Target, a winged helix-turn-helix domain-containing protein from Halomonadaceae: VATLDGTVLELPRRELRLLEGLLLHAGNIAPREMLEGRVFSFGDVGSNALEVYVSRLRKRLQGSCLRIRTFRGLGYRLEEVPG

Starting design, a 94-residue minibinder: MSEEEIRATLAFVLRQAEKVKKGGPKEALKAAREVVKKYGFYMVLKALLEFIREAIDYVEENPDEADKALDRVIELLKFFGYVMVAAEEEEENQ

Folding the sequences together gives this model.
């Protein structure tokens, strides 16, 4: 990824790190601060809104038996959809 | 739990996921039940986490392949959803 004179976001890398964090807490709420620490490293620039990456993963999981549920003030949980 | 066991689990999970890639939810759940029966939920979860770690390393070395690496992880993750369902079935039968 090029981060020299402009900001280039490594969106797939951040999505992978978010997935890792959610799976480390499989079945439990992954705390927001823990997810932020995994997704945004020292020296990151630009928008660091965790919600952007959660939204991108939700789109990728559409039509599957998985969803990401928001727990306001706490974090997120990766869940299977009842069915 | 050894690295060899994790890698063997991952190989089996990938083969099962590939076998049902074109199948419907029933075929996927059937394959997931076999995976849970053979290795158990936690070994499969560790294998998936190892796969993701390898994908992250790959993307750092191959930035122009990042989207493809993510696609591969998402495909496996979708199968893992059925593994979660199968694991819950086993807990309910206790």
């Amino acid at each position: 990824v090029a981060t020299l004179d402009g900001t280039v976001l490594e969106l797939p890398r951040r999505e992978l790190r978010l997935l890792e964090g959610l799976l480390l807490h499989a079945g439990n709420i992954a705390p927001r601060e823990m997810l932020e620490g995994r997704v945004f490293s020292f020296g990151d620039v630009g928008s660091n809104a965790l919600e952007v990456y959660v939204s991108r993963l939700r789109k990728r999981l559409q039509g599957s038996c998985l969803r990401i549920r928001t727990f306001r003030g706490l974090g997120y949980r990766l869940e299977e959809v009842p069915g | 739990m050894s690295e060899e066991e994790i890698r063997a689990t991952l190989a089996f999970v990938l083969r099962q996921a590939e076998k049902v890639k074109k199948g419907g939810p029933k075929e996927a759940l059937k394959a997931a039940r076999e995976v849970v029966k053979k290795y158990g939920f936690y070994m499969v979860l560790k294998a998936l986490l190892e796969f993701i770690r390898e994908a992250i390393d790959y993307v750092e070395e191959n930035p122009d392949e990042a989207d493809k690496a993510l696609d591969r992880v998402i495909e496996l993750l979708k199968f893992f959803g059925y593994v979660m369902v199968a694991a819950e079935e086993e807990e309910e039968n206790q």

The site centred on the target's helical leucines L16, L19 and L23, bordered by P12, the charged R17 and R60, and the loop and strand residues S64, C65, L66 and E80. The binder covered it with helices 3 and 4. All structures and binding outcomes here were computed, and none was measured experimentally. Mutations always refer to the binder.

## Round 1

In I52Y+V73Y, I52 on helix 3 had grazed target L16, L19, E20 and L23, and V73 on helix 4 had rested on L16. Predicted affinity was compromised. The variant could not be placed reliably, perhaps because two tyrosines crowded the same leucine patch.

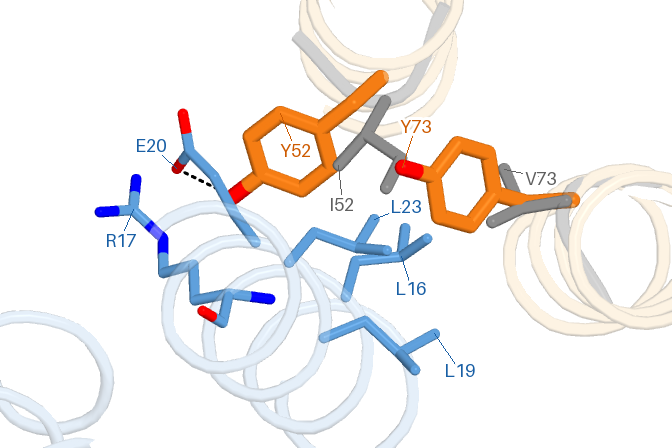
I52Y+V73Y beside target L16, R17, L19, E20 and L23, with old side chains gray, new ones orange and target residues blue. In every panel, a dashed line is a polar contact in that particular model; the discussion ignores those that don't recur across predictions.

## Round 2

V44T changed a helix 3 valine that made no consistent target contact. As a result, predicted affinity was gained, and the variant became the running best. T44 also stayed clear of the target, so contacts did not explain the gain.

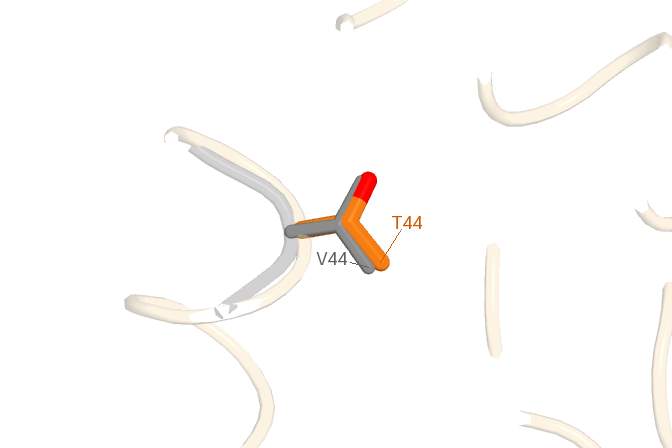
V44T, with no target residue close enough to draw.

## Round 3

M84V+E88L was built on helix 4 of the running best, where M84 had brushed target L66, L78 and E80, and E88 lay near the like-charged E80. It was predicted to be much the weaker binder and had no dependable binding mode. Any relief of charge repulsion was apparently outweighed, though neither mutation was tested alone.

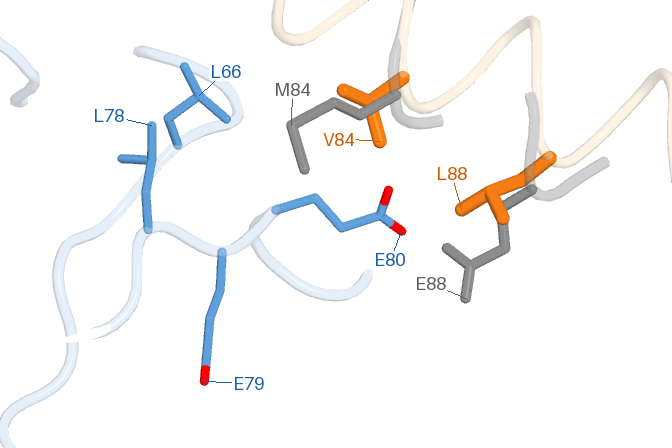
M84V+E88L near target L66, L78, E79 and E80.

## Round 4

In I52A+L70N, I52 had only skimmed the target's leucine patch, whereas L70 on helix 4 had lain against target P12, E15, L16 and R60. Predicted affinity was severely compromised, and the complex became uncertain. Both mutations removed hydrophobic surface from the centre of the interface, a plausible cause.

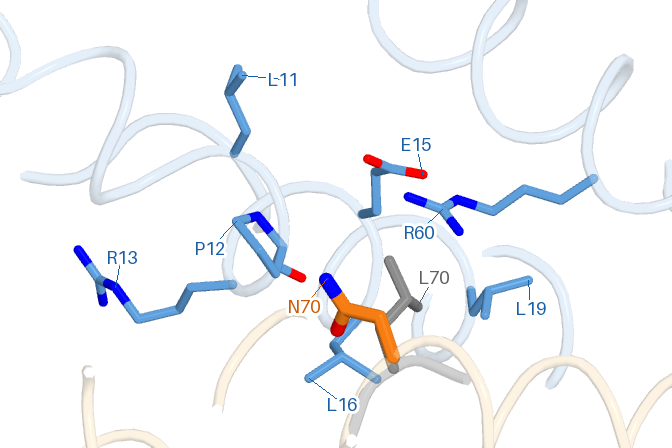
L70N laid onto the earlier design's pose, with target P12, E15, L16 and R60 among the residues drawn.

## Round 5

A55Y+M84K replaced A55, which sat against target L16 from helix 3, and M84, which lightly met target L66, L78 and E80. Much of the predicted affinity was lost, and no reliable pose emerged. Tyrosine may have overfilled an alanine's space, or lysine may have suited the strand leucines poorly.

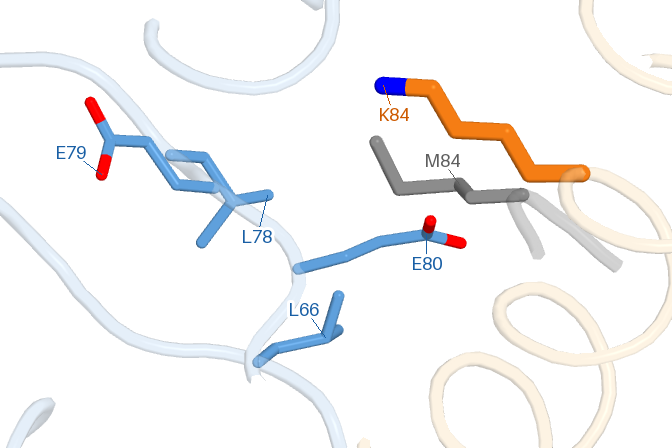
M84K near target L66, L78, E79 and E80.

## Round 6

D67N was built from the running best at a helix 4 aspartate that just reached target P12. It was the stronger predicted binder and was carried forward. N67 lightly touched target P12 and R60. Removing a negative charge near target E15 might have helped, but these faint contacts established no cause.

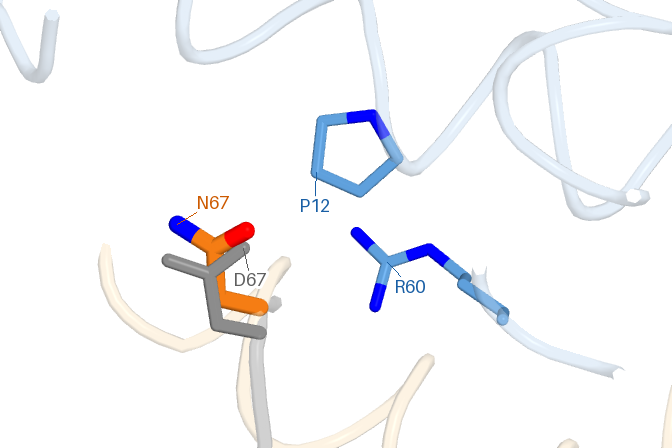
D67N beside target P12 and R60.

## Round 7

D71E lengthened the helix 4 aspartate that formed a salt bridge with target R60. Predicted affinity was badly compromised. E71 kept no lasting hold on the target, and binder L49 lost contact with target E20. Since the charge was unchanged, the bridge probably depended on aspartate's shorter reach.

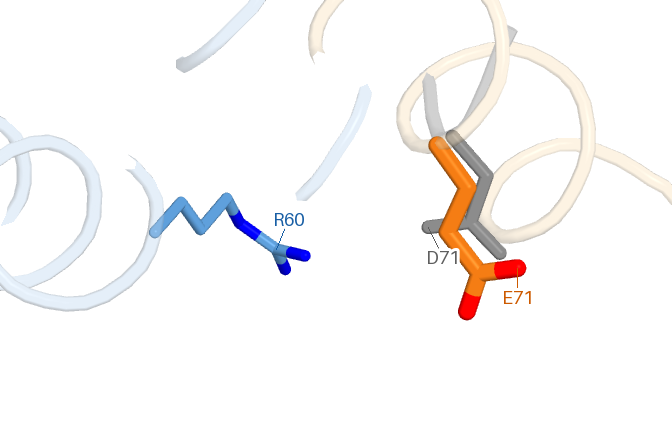
D71E beside target R60.

## Round 8

L48F enlarged a helix 3 leucine that lay against target L23. As a result, predicted affinity was lost. F48 still met L23, and binder I52 settled onto target L19, but binder L49 parted from target E20. The bulkier ring may have shifted helix 3.

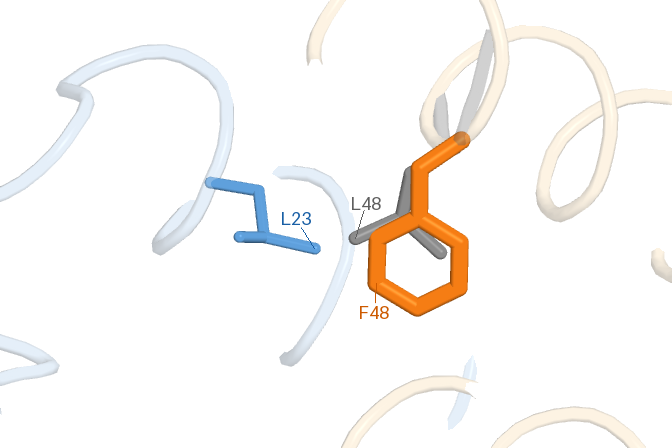
L48F beside target L23.

## Round 9

L70F altered the leucine nestled among target P12, E15, L16 and R60. Relative to the running best, it was the weaker binder in the model. F70 reached target L57 but gave up P12, and binder A55 left target L16. The ring was probably too large to sit there without disturbing its neighbours.

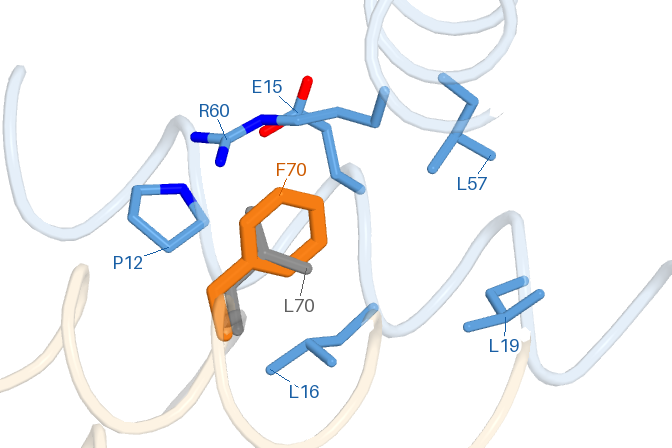
L70F among target P12, E15, L16, L19, L57 and R60.

## Round 10

F80Y added a hydroxyl to a helix 4 phenylalanine that leaned on target L23. Predicted affinity was compromised. Y80 kept that contact, so the cause was unclear, although a polar group may have been costly in nonpolar surroundings.

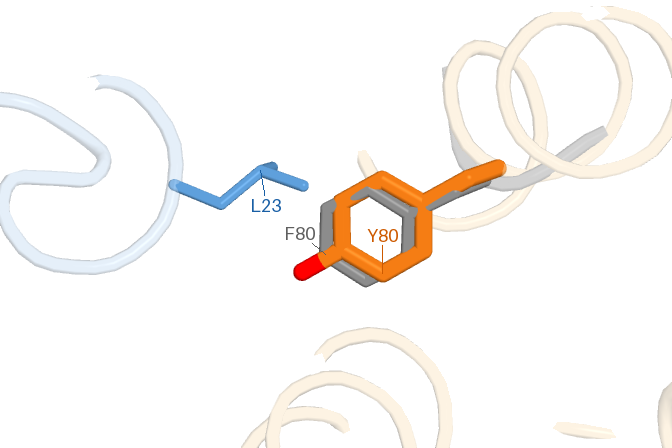
F80Y beside target L23.

## Round 11

P63L replaced a proline at the start of helix 4 that glanced off target L9. A large amount of predicted affinity was lost. L63 met L9 more fully, and binder E60 gained contact with target R13, so contacts did not account for the loss. Proline's rigid backbone may have helped set the turn between the two helices.

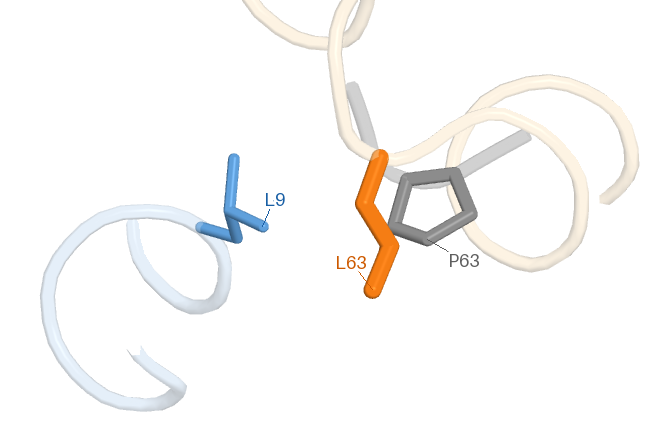
P63L beside target L9.

## Round 12

I52D+V59Q changed two lightly engaged helix 3 residues, I52 near target L16, L19, E20 and L23, and V59 near target R13 and L16. The variant was predicted to be the stronger binder and became the running best.

D52 lay against target E20 and hydrogen-bonded to its backbone. Q59 bonded to the backbone of target P12 and contacted P12, R13 and L16. Meanwhile binder A55 left target L16, and binder L77 left target L23. Trading loose nonpolar contacts for directional bonds may have helped, but neither mutation could be credited separately.

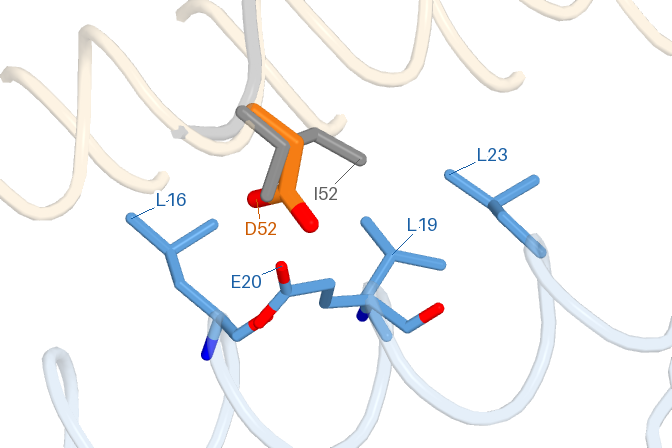
I52D beside target L16, L19, E20 and L23.

## Round 13

E60L removed the helix 3 glutamate that formed a salt bridge with target R17. Predicted affinity was heavily compromised. L60 rested against target R13 instead, and this nonpolar contact was apparently a poor substitute for the charge pair.

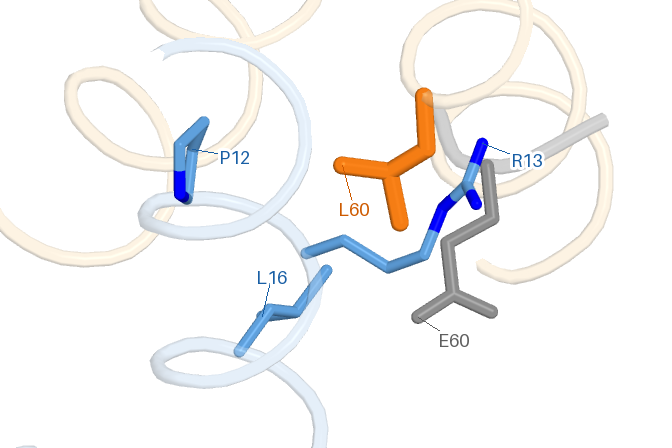
E60L near target P12, R13 and L16, with the old binder laid onto the new pose.

## Round 14

Q59Y replaced the glutamine that bonded to the target P12 backbone and touched P12, R13 and L16. As a result, predicted affinity fell steeply. Y59 made no persistent target contact, suggesting that a large, rigid ring could not fit this edge of the site.

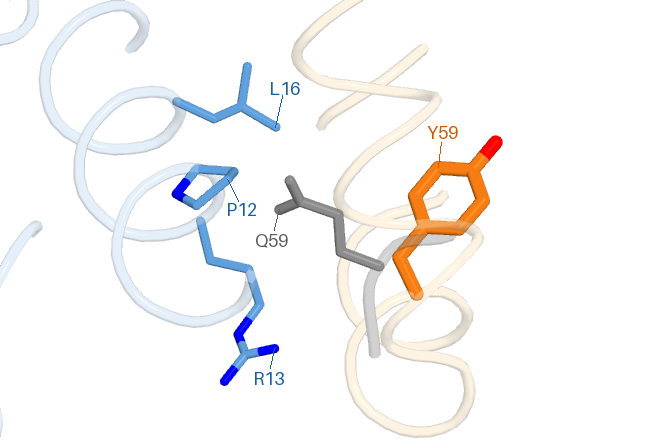
Q59Y near target P12, R13 and L16.

## Round 15

D52I+E60K was built from the running best, in which D52 bonded to the target E20 backbone and E60 paired with target R17. It was by far the weaker predicted binder. I52 met target L16, while K60 put a positive charge near R17. Binder L77 regained target L23, and binder L45 lost target A26. The charge reversal was a likely contributor, given round 13, but the lost hydrogen bond may also have mattered.

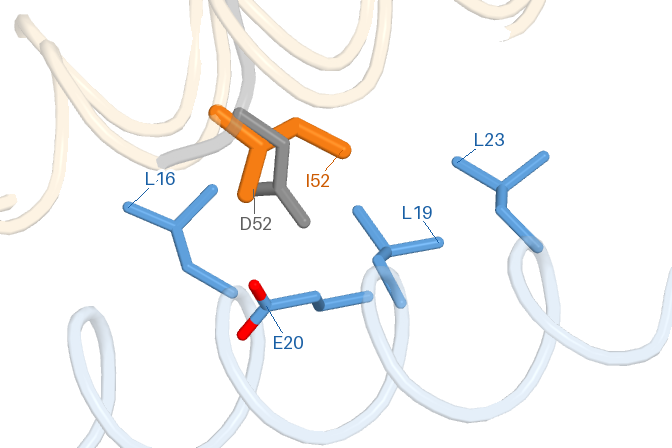
D52I beside target L16, L19, E20 and L23.

## Round 16

L70V shortened the leucine that contacted target P12, E15, L16 and R60. Predicted affinity was essentially unaltered, and the running best kept L70. V70 retained all these partners except E15, suggesting that a smaller aliphatic side chain could supply the important packing.

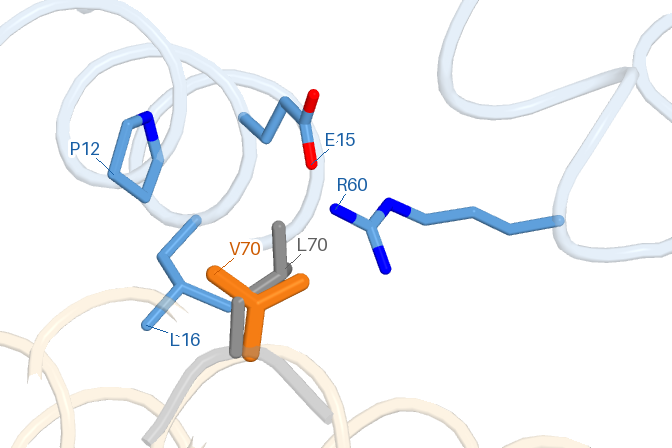
L70V among target P12, E15, L16 and R60.

## Round 17

L48T+Q59S shrank L48, which lay against target L23, and Q59, which bonded to the target P12 backbone and touched P12, R13 and L16. Predicted affinity was gained, and both mutations were carried forward.

T48 kept L23, whereas S59 touched only R13, so the backbone bond had been dispensable in this combination. Binder A55 regained target L16 and binder I56 reached target E20. Binder L45 and L49 left target L23, and binder L77 left target L61. The smaller side chains may have let helix 3 reseat, consistent with the poor showing of aromatic rings at both positions, though their contributions were not separated.

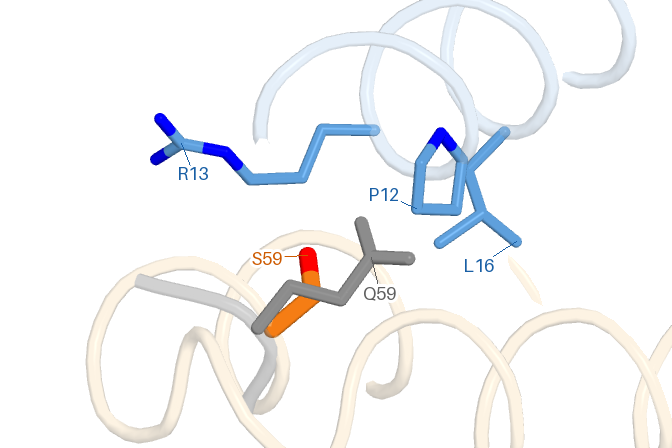
Q59S near target P12, R13 and L16.

## Round 18

L49H+L70Q replaced L49 on helix 3, which contacted target E20 and L24, and L70, which contacted target P12, E15, L16 and R60. The variant was predicted to bind far more weakly than the running best and could not be positioned with confidence. As in round 4, a polar residue at 70 may have spoiled hydrophobic packing, but both times another mutation accompanied it.

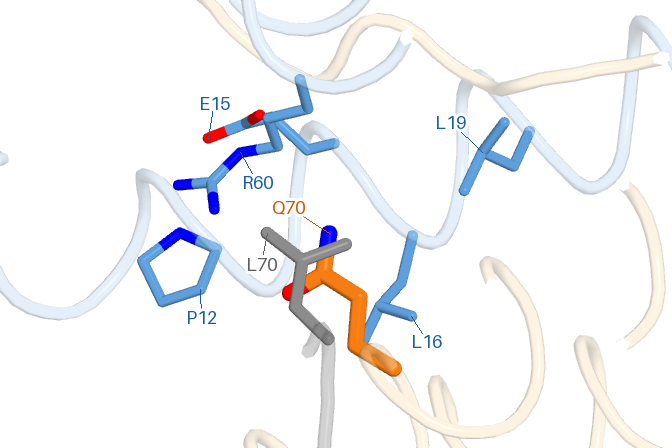
L70Q laid onto the earlier design's pose, among target P12, E15, L16, L19 and R60.

## Final design and preferences of the site

The best design came from round 17 and carried V44T+L48T+I52D+Q59S+D67N. It had a confidently modelled interface and was predicted to bind far better than the starting design.

Final sequence: MSEEEIRATLAFVLRQAEKVKKGGPKEALKAAREVVKKYGFYMTLKATLEFDREAIDYSEENPDEANKALDRVIELLKFFGYVMVAAEEEEENQ

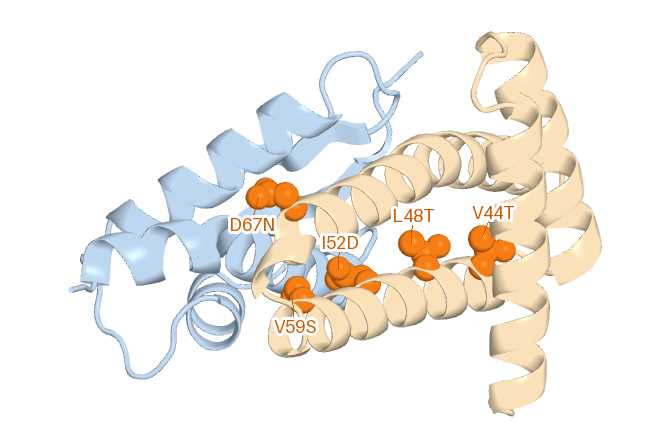
The final complex, with the target pale blue, the binder pale orange and side chains that differ from the start as orange spheres.

The predictions favored a compact aliphatic core flanked by salt bridges. Binder A55, I56, L70 and V73 covered target L16, while binder L77 met target L19, L23 and L66. Position 70 accepted leucine or valine and did worse with phenylalanine. At the flanks, the model favored glutamate at binder 60 for target R17, and aspartate specifically at binder 71 for target R60.

Along helix 3, the favored design had small polar residues at 48, 52 and 59, all introduced in paired mutations. D52 bonded to the target E20 backbone, and binder R53 formed a salt bridge with E20. Binder T44 and N67 each improved predicted binding for reasons the contacts left open.

The predictions argued against aromatic rings at binder positions 48, 59 and 70, tyrosine at 80, leucine in place of P63, and disruption of the bridges to target R17 and R60. Paired mutations also gave less certain warnings against tyrosine at 52, 55 or 73, polar residues at 49 or 70, and replacement of M84 or E88.